Scientist: The target is an NAD(P)-binding domain-containing protein from Bacillus, possibly just one domain of it. The site lies mostly on its helices.

Target sequence: MKAALIIGADEFLGLSLCELMMDEGTYVDVILAEPEDKTRQLYLEERLMWLGRNDHFQKIDEIGEKTYDQICIQYGNGFLPEDRTEPLYWIIYSEDREAWEKSCQRESARAIILPPLYGPWREPKENSENRFFLDDAAVQLKNKLESDGIKDEDPVITLHIEEKTEKSEAEEKIQEWKRQFSSIFDKF

Starting minibinder, 86 residues: GVPFEALKFVYDIFSKINTEEELKRTMLPVMIVLVEKFEFSKEDRAFLFELKYSIYLQHVNGKPVGPYDVKLDEENEEFYIKELKR

Here is the predicted structure of the unmutated complex.
């Protein structure tokens, strides 16, 4: 089977998508995001080191001669590769939509615009009422990338997310993660 | 390099972890605490990741299994860390 490339994969949705693809047997190459924030750098590095133990995972610095079944590009972190014939998908956080629209002029690229998200690896906001949990978003994104629906005549879509994780359950997962930091910090 | 104080903090924590689930939960928080107090290169942070894993494996197996063999000389406040081949 299947090989995918994720250009500009970040610590939040990018590597979560990567994990889900690999769970289904896809070989995934990533060119990593380079966040400026120190905490995000640590999150990314930690996720990378665990992912690197999976033989379906490969971090690359440059695109080689390998071909892929699809190429995903995280806007803001990645770049549009030249001279590729694979299906190309921009993955765009809601807060980046306007910037992407002003800068993007590619006719052959498809775009998937995400609604506002929350979850671990980024601080959840207390008023998360118009936001979707990371895990649900990653599943729906993966499903959309696997379906024939993206190949329609509408190259720009907004991802619809089925909320399978109750908000109280999501908050509980985030609070449990935060409590571990507090415990470790007290020991130092 | 990585200061002794940082190595000792890592050693004291990871030599007492008994499950892989606990290991995975503890890796990142320890690193976050350490970078608040020390400056590490990317290379140092990668080394610390492997060290945390090595110490855990050494503890649960009762012997060094890699990637590092880690020995603490408490009297001289020194770690002897040797890369192992599998």
């Amino acid at each position: 089977m299947k090989a995918a490339l994720i250009i500009g994969a970040d610590e939040f949705l990018g590597l979560s998508l990567c994990e889900l693809m690999m769970d289904e047997g896809t070989y995934v190459d990533v060119i990593l995001a380079e966040p400026e924030d120190k905490t995000r750098q640590l999150y990314l590095e930690e996720r990378l080191m665990w992912l690197g133990r999976n033989d379906h995972f490969q971090k690359i610095d440059e695109i080689g001669e390998k071909t892929y079944d699809q190429i995903c590009i995280q806007y803001g972190n990645g770049f549009l590769p030249e001279d590729r014939t694979e299906p190309l998908y921009w993955i765009i956080y809601s807060e980046d939509r306007e910037a992407w629209e002003k800068s993007c002029q590619r006719e052959s690229a498809r775009a998937i615009i995400l609604p506002p998200l929350y979850g671990p690896w980024r601080e959840p906001k207390e008023n998360s009422e118009n936001r979707f949990f990371l895990d649900d978003a990653a599943v729906q994104l993966k499903n959309k990338l696997e379906s024939d629906g993206i190949k329609d005549e509408d190259p720009v879509i907004t991802l619809h997310i089925e909320e399978k994780t109750e908000k109280s359950e999501a908050e509980e997962k985030i609070q449990e993660w935060k409590r571990q930091f507090s415990s470790i910090f007290d020991k130092f | 390099g990585v200061p002794f104080e940082a190595l000792k903090f890592v050693y004291d924590i990871f030599s007492k972890i008994n499950t892989e689930e606990e290991l995975k939960r503890t890796m990142l928080p320890v690193m976050i605490v350490l970078v608040e107090k020390f400056e590490f290169s990317k290379e140092d942070r990668a080394f610390l990741f492997e060290l945390k894993y090595s110490i855990y494996l050494q503890h649960v197996n009762g012997k060094p299994v890699g990637p590092y063999d880690v020995k603490l000389d408490e009297e001289n406040e020194e770690f002897y860390i040797k890369e192992l081949k599998r």

Colleague: The structures are modelled, so every effect on binding is a prediction rather than a measurement. The binder starts with its second and third helices against the target stretch from Leu42 to Arg53, while its first and second helices meet the stretch from Gln180 to Phe188.

Scientist: The first round is E20W/K24R, both in helix 2. Does it damage binding?

Colleague: It doesn't; predicted binding improves, and both edits carry forward. Binder Glu20 has no stable contact, whereas Trp20 lies against target Trp50. Position 24 touches that same tryptophan as lysine or arginine. A large aromatic ring plausibly buries more of it, but this round cannot divide the credit.

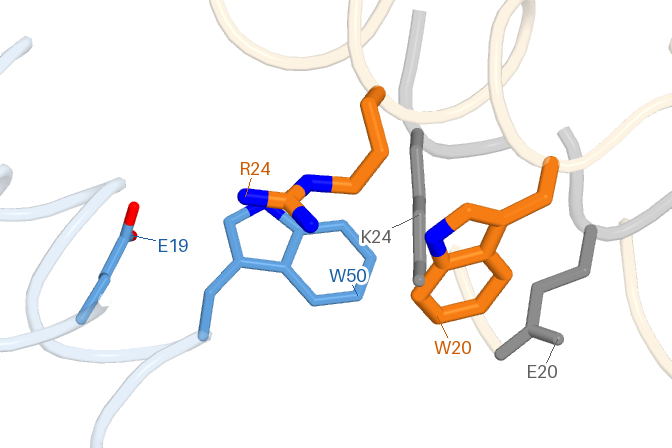
E20W/K24R near target Glu19 and Trp50, with old side chains gray, new ones orange and target residues blue. Dashes in these pictures mark polar contacts in a single prediction; a bond that most other predictions lack is treated as absent in the text.

Scientist: Does R24K/F49Y give the target a stronger partner than the best design so far?

Colleague: No, a far weaker one is predicted. Binder Arg24 touches target Trp50, and Phe49, in helix 3, rests against target Glu46, Met49 and Trp50. The variant cannot be placed reliably, so its contacts are unknown.

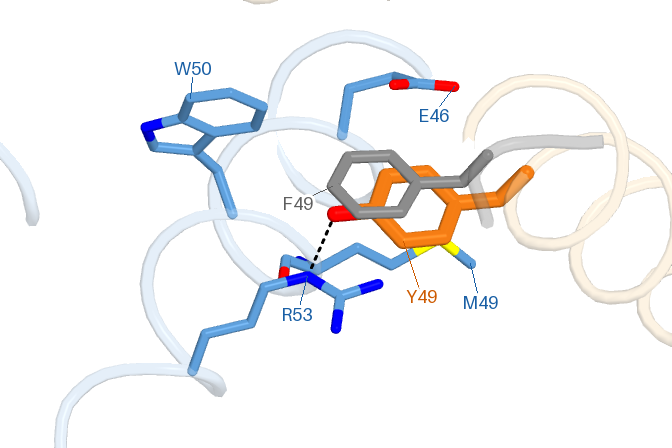
F49Y near target Glu46, Met49, Trp50 and Arg53.

Scientist: Does W20E/F40L tend to improve or spoil binding?

Colleague: It tends to spoil it in the model. Returning binder position 20 to glutamate removes its contact with target Trp50, and binder Leu34 leaves target Phe188. Loop position 40 has no lasting contact either way. The lost ring is the likelier cause, though neither edit is isolated.

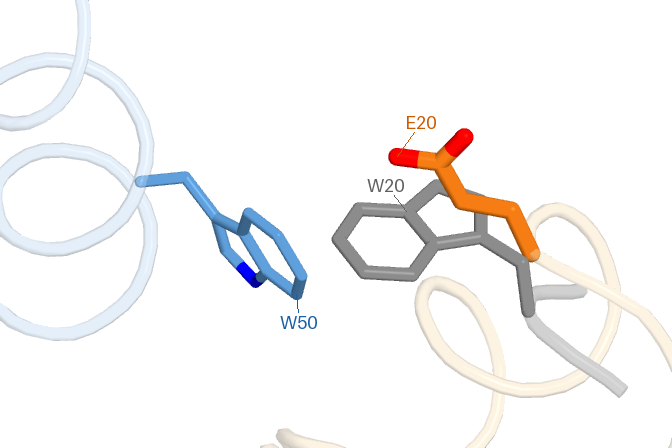
W20E beside target Trp50.

Scientist: Does E36A/E50S harm binding?

Colleague: It does; computed binding suffers. In helix 2, binder Glu36 only grazes target Phe185, and alanine makes no stable contact. In helix 3, Glu50 forms a salt bridge with target Arg53 that the short, neutral serine loses, which may be the greater cost.

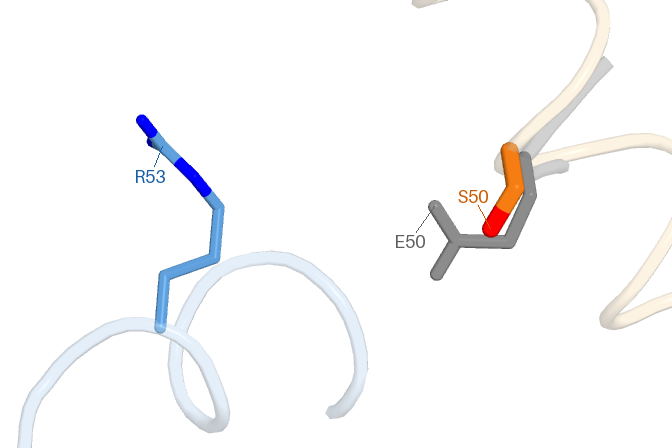
E50S beside target Arg53.

Scientist: Does F9Q/F38L make a stronger partner?

Colleague: No, a much weaker one, by prediction. Binder Phe9, in helix 1, meets target Ile184, Lys187 and Phe188, and the binder's loop residue Phe38 also meets Phe188. The variant has no trustworthy placement. These rings may support the interface or the binder's own fold.

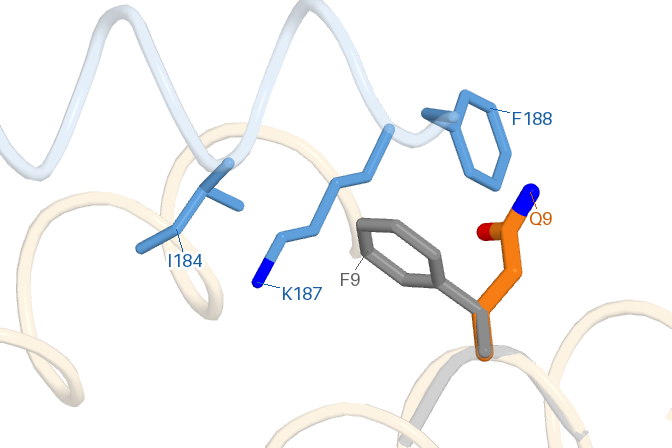
F9Q near target Ile184, Lys187 and Phe188, with the variant laid onto the earlier design's pose.

Scientist: Is P29I/F49V likely to improve or spoil binding?

Colleague: It is expected to spoil it badly. Binder Pro29, in helix 2, touches target Phe181, while Phe49 covers target Glu46, Met49 and Trp50. Valine has less reach than phenylalanine, but without a dependable bound arrangement, either edit could be responsible.

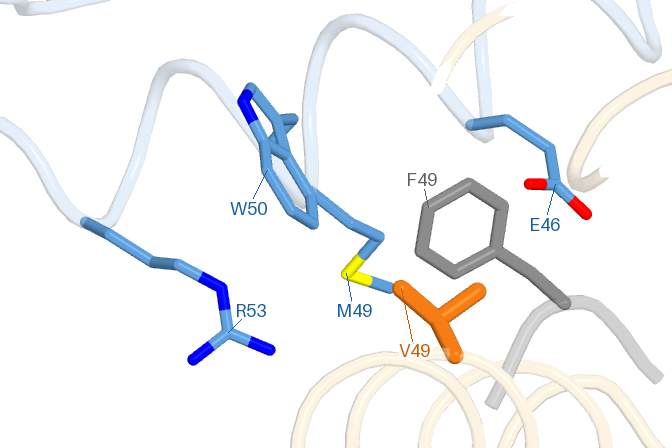
F49V near target Glu46, Met49, Trp50 and Arg53.

Scientist: Does R24K alone damage binding?

Colleague: It does; predicted binding suffers. Both side chains touch target Trp50, and binder Arg25 even gains a contact with target Gln180, so the contacts don't explain the loss. Arginine's flat guanidinium group may suit the tryptophan ring better than lysine's amine.

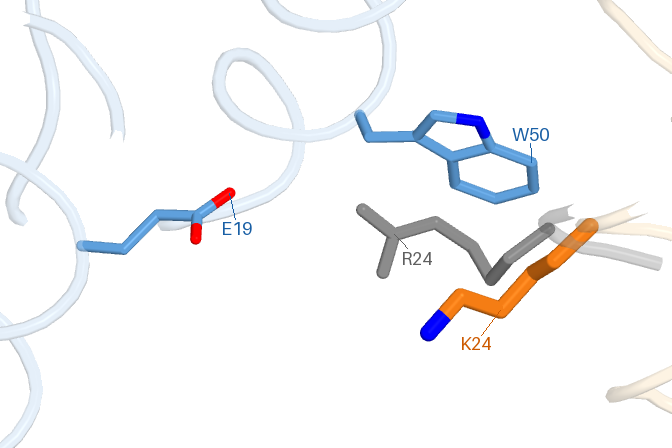
R24K near target Glu19 and Trp50.

Scientist: And does F49Y alone give a stronger partner?

Colleague: No, a weaker one in the model. Binder Tyr49 keeps target Glu46 and Met49 but loses Trp50. Its added hydroxyl may be awkward to bury there. Each half of the second round is therefore unfavorable by itself.

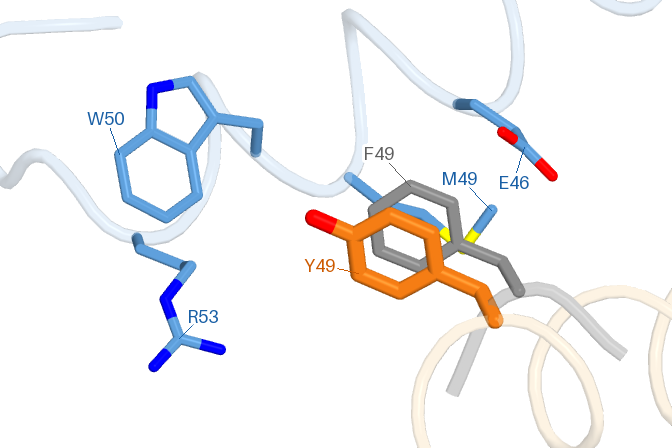
F49Y with target Glu46, Met49, Trp50 and Arg53.

Scientist: Does K52M, in helix 3, tend to improve or spoil binding?

Colleague: It tends to improve computed binding, and it joins the best design so far. Binder Lys52 gives up a salt bridge to target Glu46, and methionine makes no lasting target contact. However, binder Arg24 now pairs with Glu46, Lys42 pairs with target Glu34, and Met27 reaches target Met49, although Phe49 leaves target Trp50. Removing the lysine may free Glu46 for a better partner.

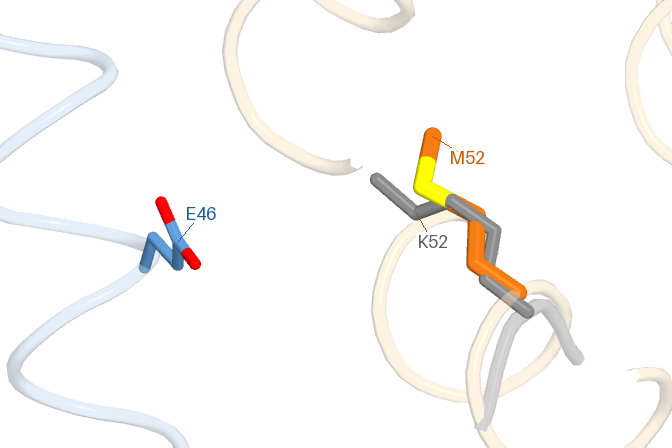
K52M beside target Glu46.

Scientist: Does K37Q/E50H hurt binding?

Colleague: It doesn't; predicted binding is about the same, and the edits are not kept. Binder position 37, in helix 2, loses target Phe188, as do Leu34 and Phe38. His50 still touches target Met49 but lacks glutamate's bridge to Arg53. Those lost contacts appear dispensable here.

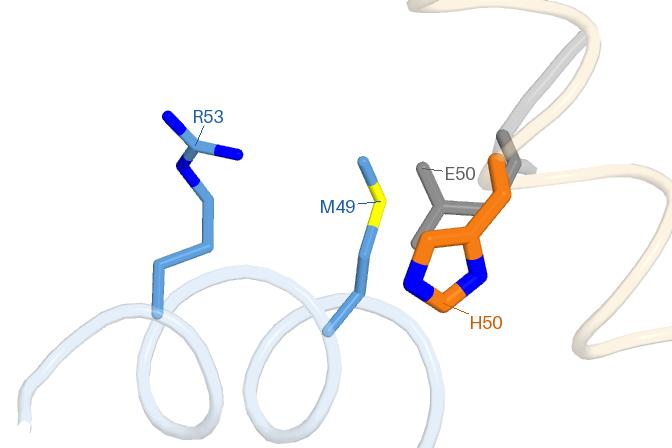
E50H near target Met49 and Arg53.

Scientist: Does V33K/E50W offer a stronger partner than the best design so far?

Colleague: Yes, a stronger one is predicted, and both edits stay. The binder's new Trp50 trades the salt bridge for packing across target Met49, Gly52 and Arg53. Binder Trp20 also reaches Arg53, Tyr53 hydrogen-bonds to it, and Leu23 meets target Trp50. In helix 2, Lys33 drops valine's contacts with target Ile184, Phe185 and Phe188. Binder Leu34 and Lys37 leave Phe188 too, and Arg24 loses its bridge to Glu46. The interface seems to concentrate around target Met49 to Arg53.

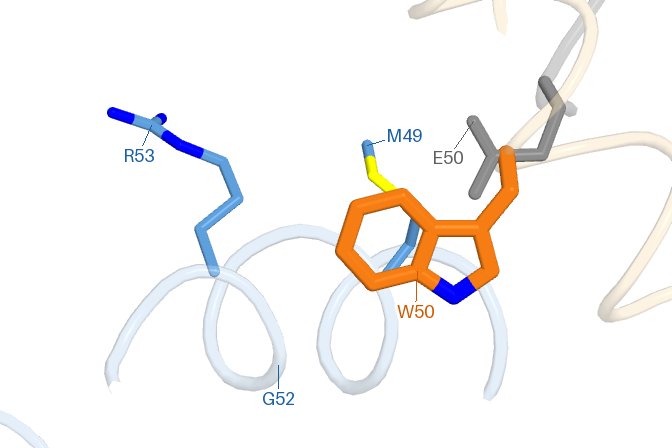
E50W near target Met49, Gly52 and Arg53.

Scientist: Would E36W/F49K improve or spoil binding?

Colleague: It spoils modelled binding severely. Binder position 36 has no stable contact before or after. Lys49 touches target Glu45, Glu46 and Met49 as phenylalanine does, but binder Trp20 loses target Arg53, Leu23 loses target Trp50, and Lys42 loses its salt bridge. Despite the nearby acids, a flexible, charged chain may be a poor substitute for the ring, though F49K is not isolated.

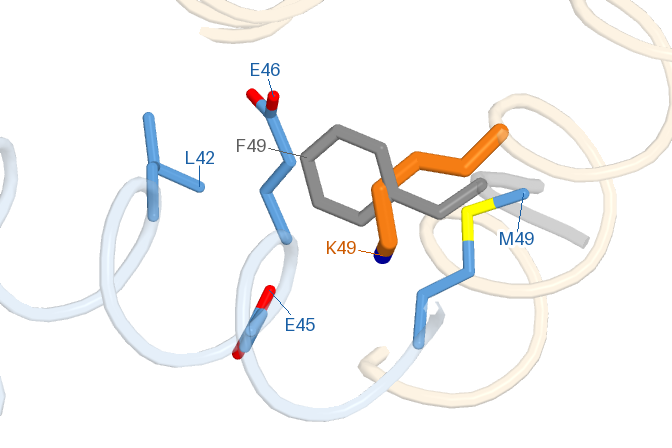
F49K near target Leu42, Glu45, Glu46 and Met49.

Scientist: Does I32W/R86Y damage binding?

Colleague: It does; binding is expected to suffer. In helix 2, binder Ile32 rests on target Phe181, whereas the bulkier tryptophan meets target Thr39 and Leu42. At the binder's tail, Tyr86 loses arginine's faint contact with target Arg53 and Asp55. Binder Lys37 regains target Phe188, apparently without compensating.

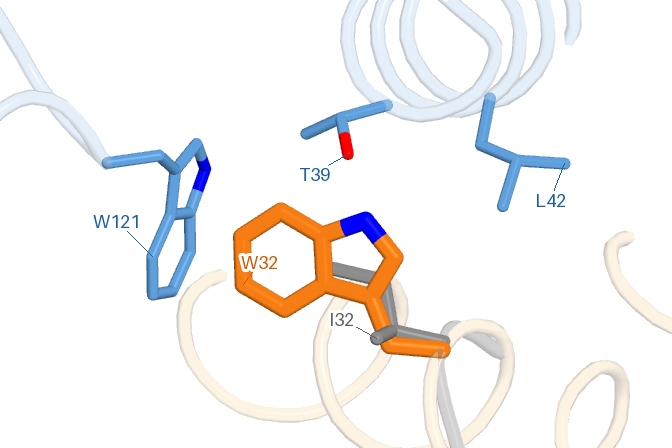
I32W near target Thr39, Leu42 and Trp121, with the old binder laid onto the new pose.

Scientist: Does the reversal K33V make a stronger partner?

Colleague: No, a weaker one is computed. Binder Lys33 has no persistent contact, and valine merely brushes target Phe185. Lysine thus contributes in this design, though the contacts don't show why. It may favor the helix more than branched valine does.

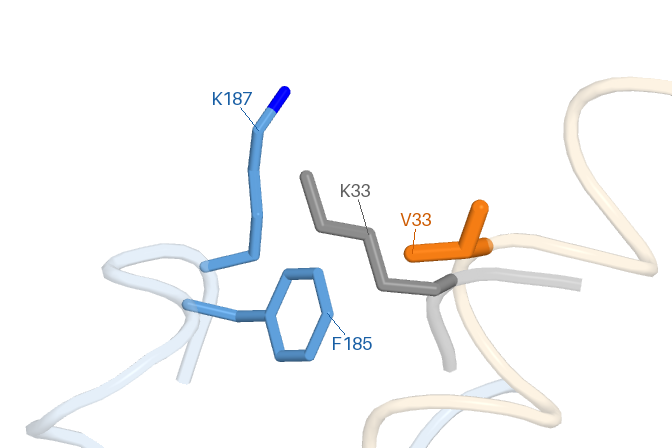
K33V near target Phe185 and Lys187.

Scientist: Does W20L/M27W, in helix 2, tend to improve or spoil binding?

Colleague: It is predicted to spoil it greatly. Binder Leu20 keeps target Trp50 but loses Arg53, while Trp27 adds target Glu46 to methionine's contacts with Met49 and Trp50. The binder shifts: its Met31 leaves target Leu42, its Tyr53 leaves target Trp50, and its Arg24 approaches the like-charged target Arg47. Crowding at 27, lost reach at 20, or both could be responsible.

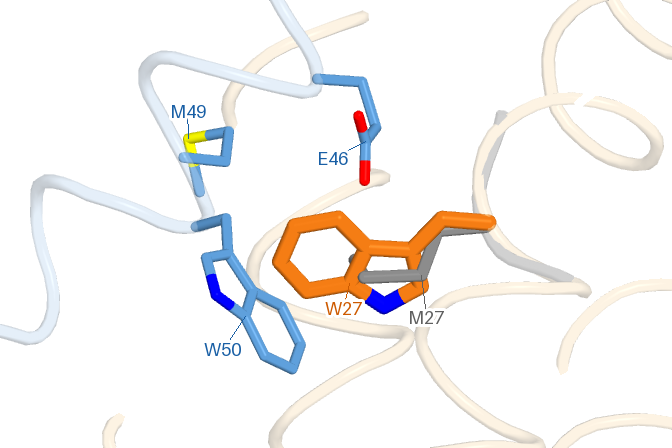
M27W near target Glu46, Met49 and Trp50, with the old binder laid onto the new pose.

Scientist: Which design is best overall?

Colleague: The one carrying E20W/K24R/V33K/E50W/K52M. It is predicted to bind far better than the start, with a confidently modelled interface.

Final sequence: GVPFEALKFVYDIFSKINTWEELRRTMLPVMIKLVEKFEFSKEDRAFLFWLMYSIYLQHVNGKPVGPYDVKLDEENEEFYIKELKR

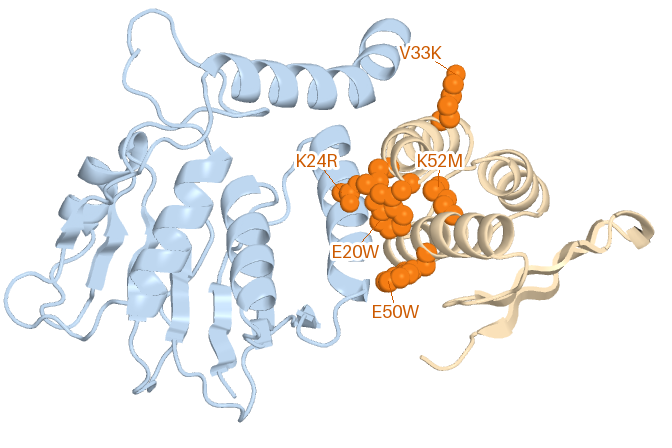
The final complex, with the target pale blue, the binder pale orange and side chains that differ from the start as orange spheres.

Scientist: What does this target want from a binder?

Colleague: The predictions favor broad aromatic packing from target Glu45 to Arg53, supplied by binder Trp20, Phe49, Trp50 and Tyr53. Binder Leu23, Arg24 and Met27 help surround target Trp50, with arginine preferred to lysine at 24. Aliphatic side chains at binder positions 28, 31, 32 and 35 cover target Leu42, Tyr43 and Phe181, while the positive Lys42 and Arg45 pair with target Glu34 and Glu45. Without steadily touching the target, lysine is favored over valine at binder position 33, and methionine over lysine at 52.

The predictions argue against replacing binder Phe49, even with tyrosine. Less certainly, since the evidence comes from paired edits, they disfavor tryptophan at binder positions 27 and 32 and removing the rings at 9, 20 and 38.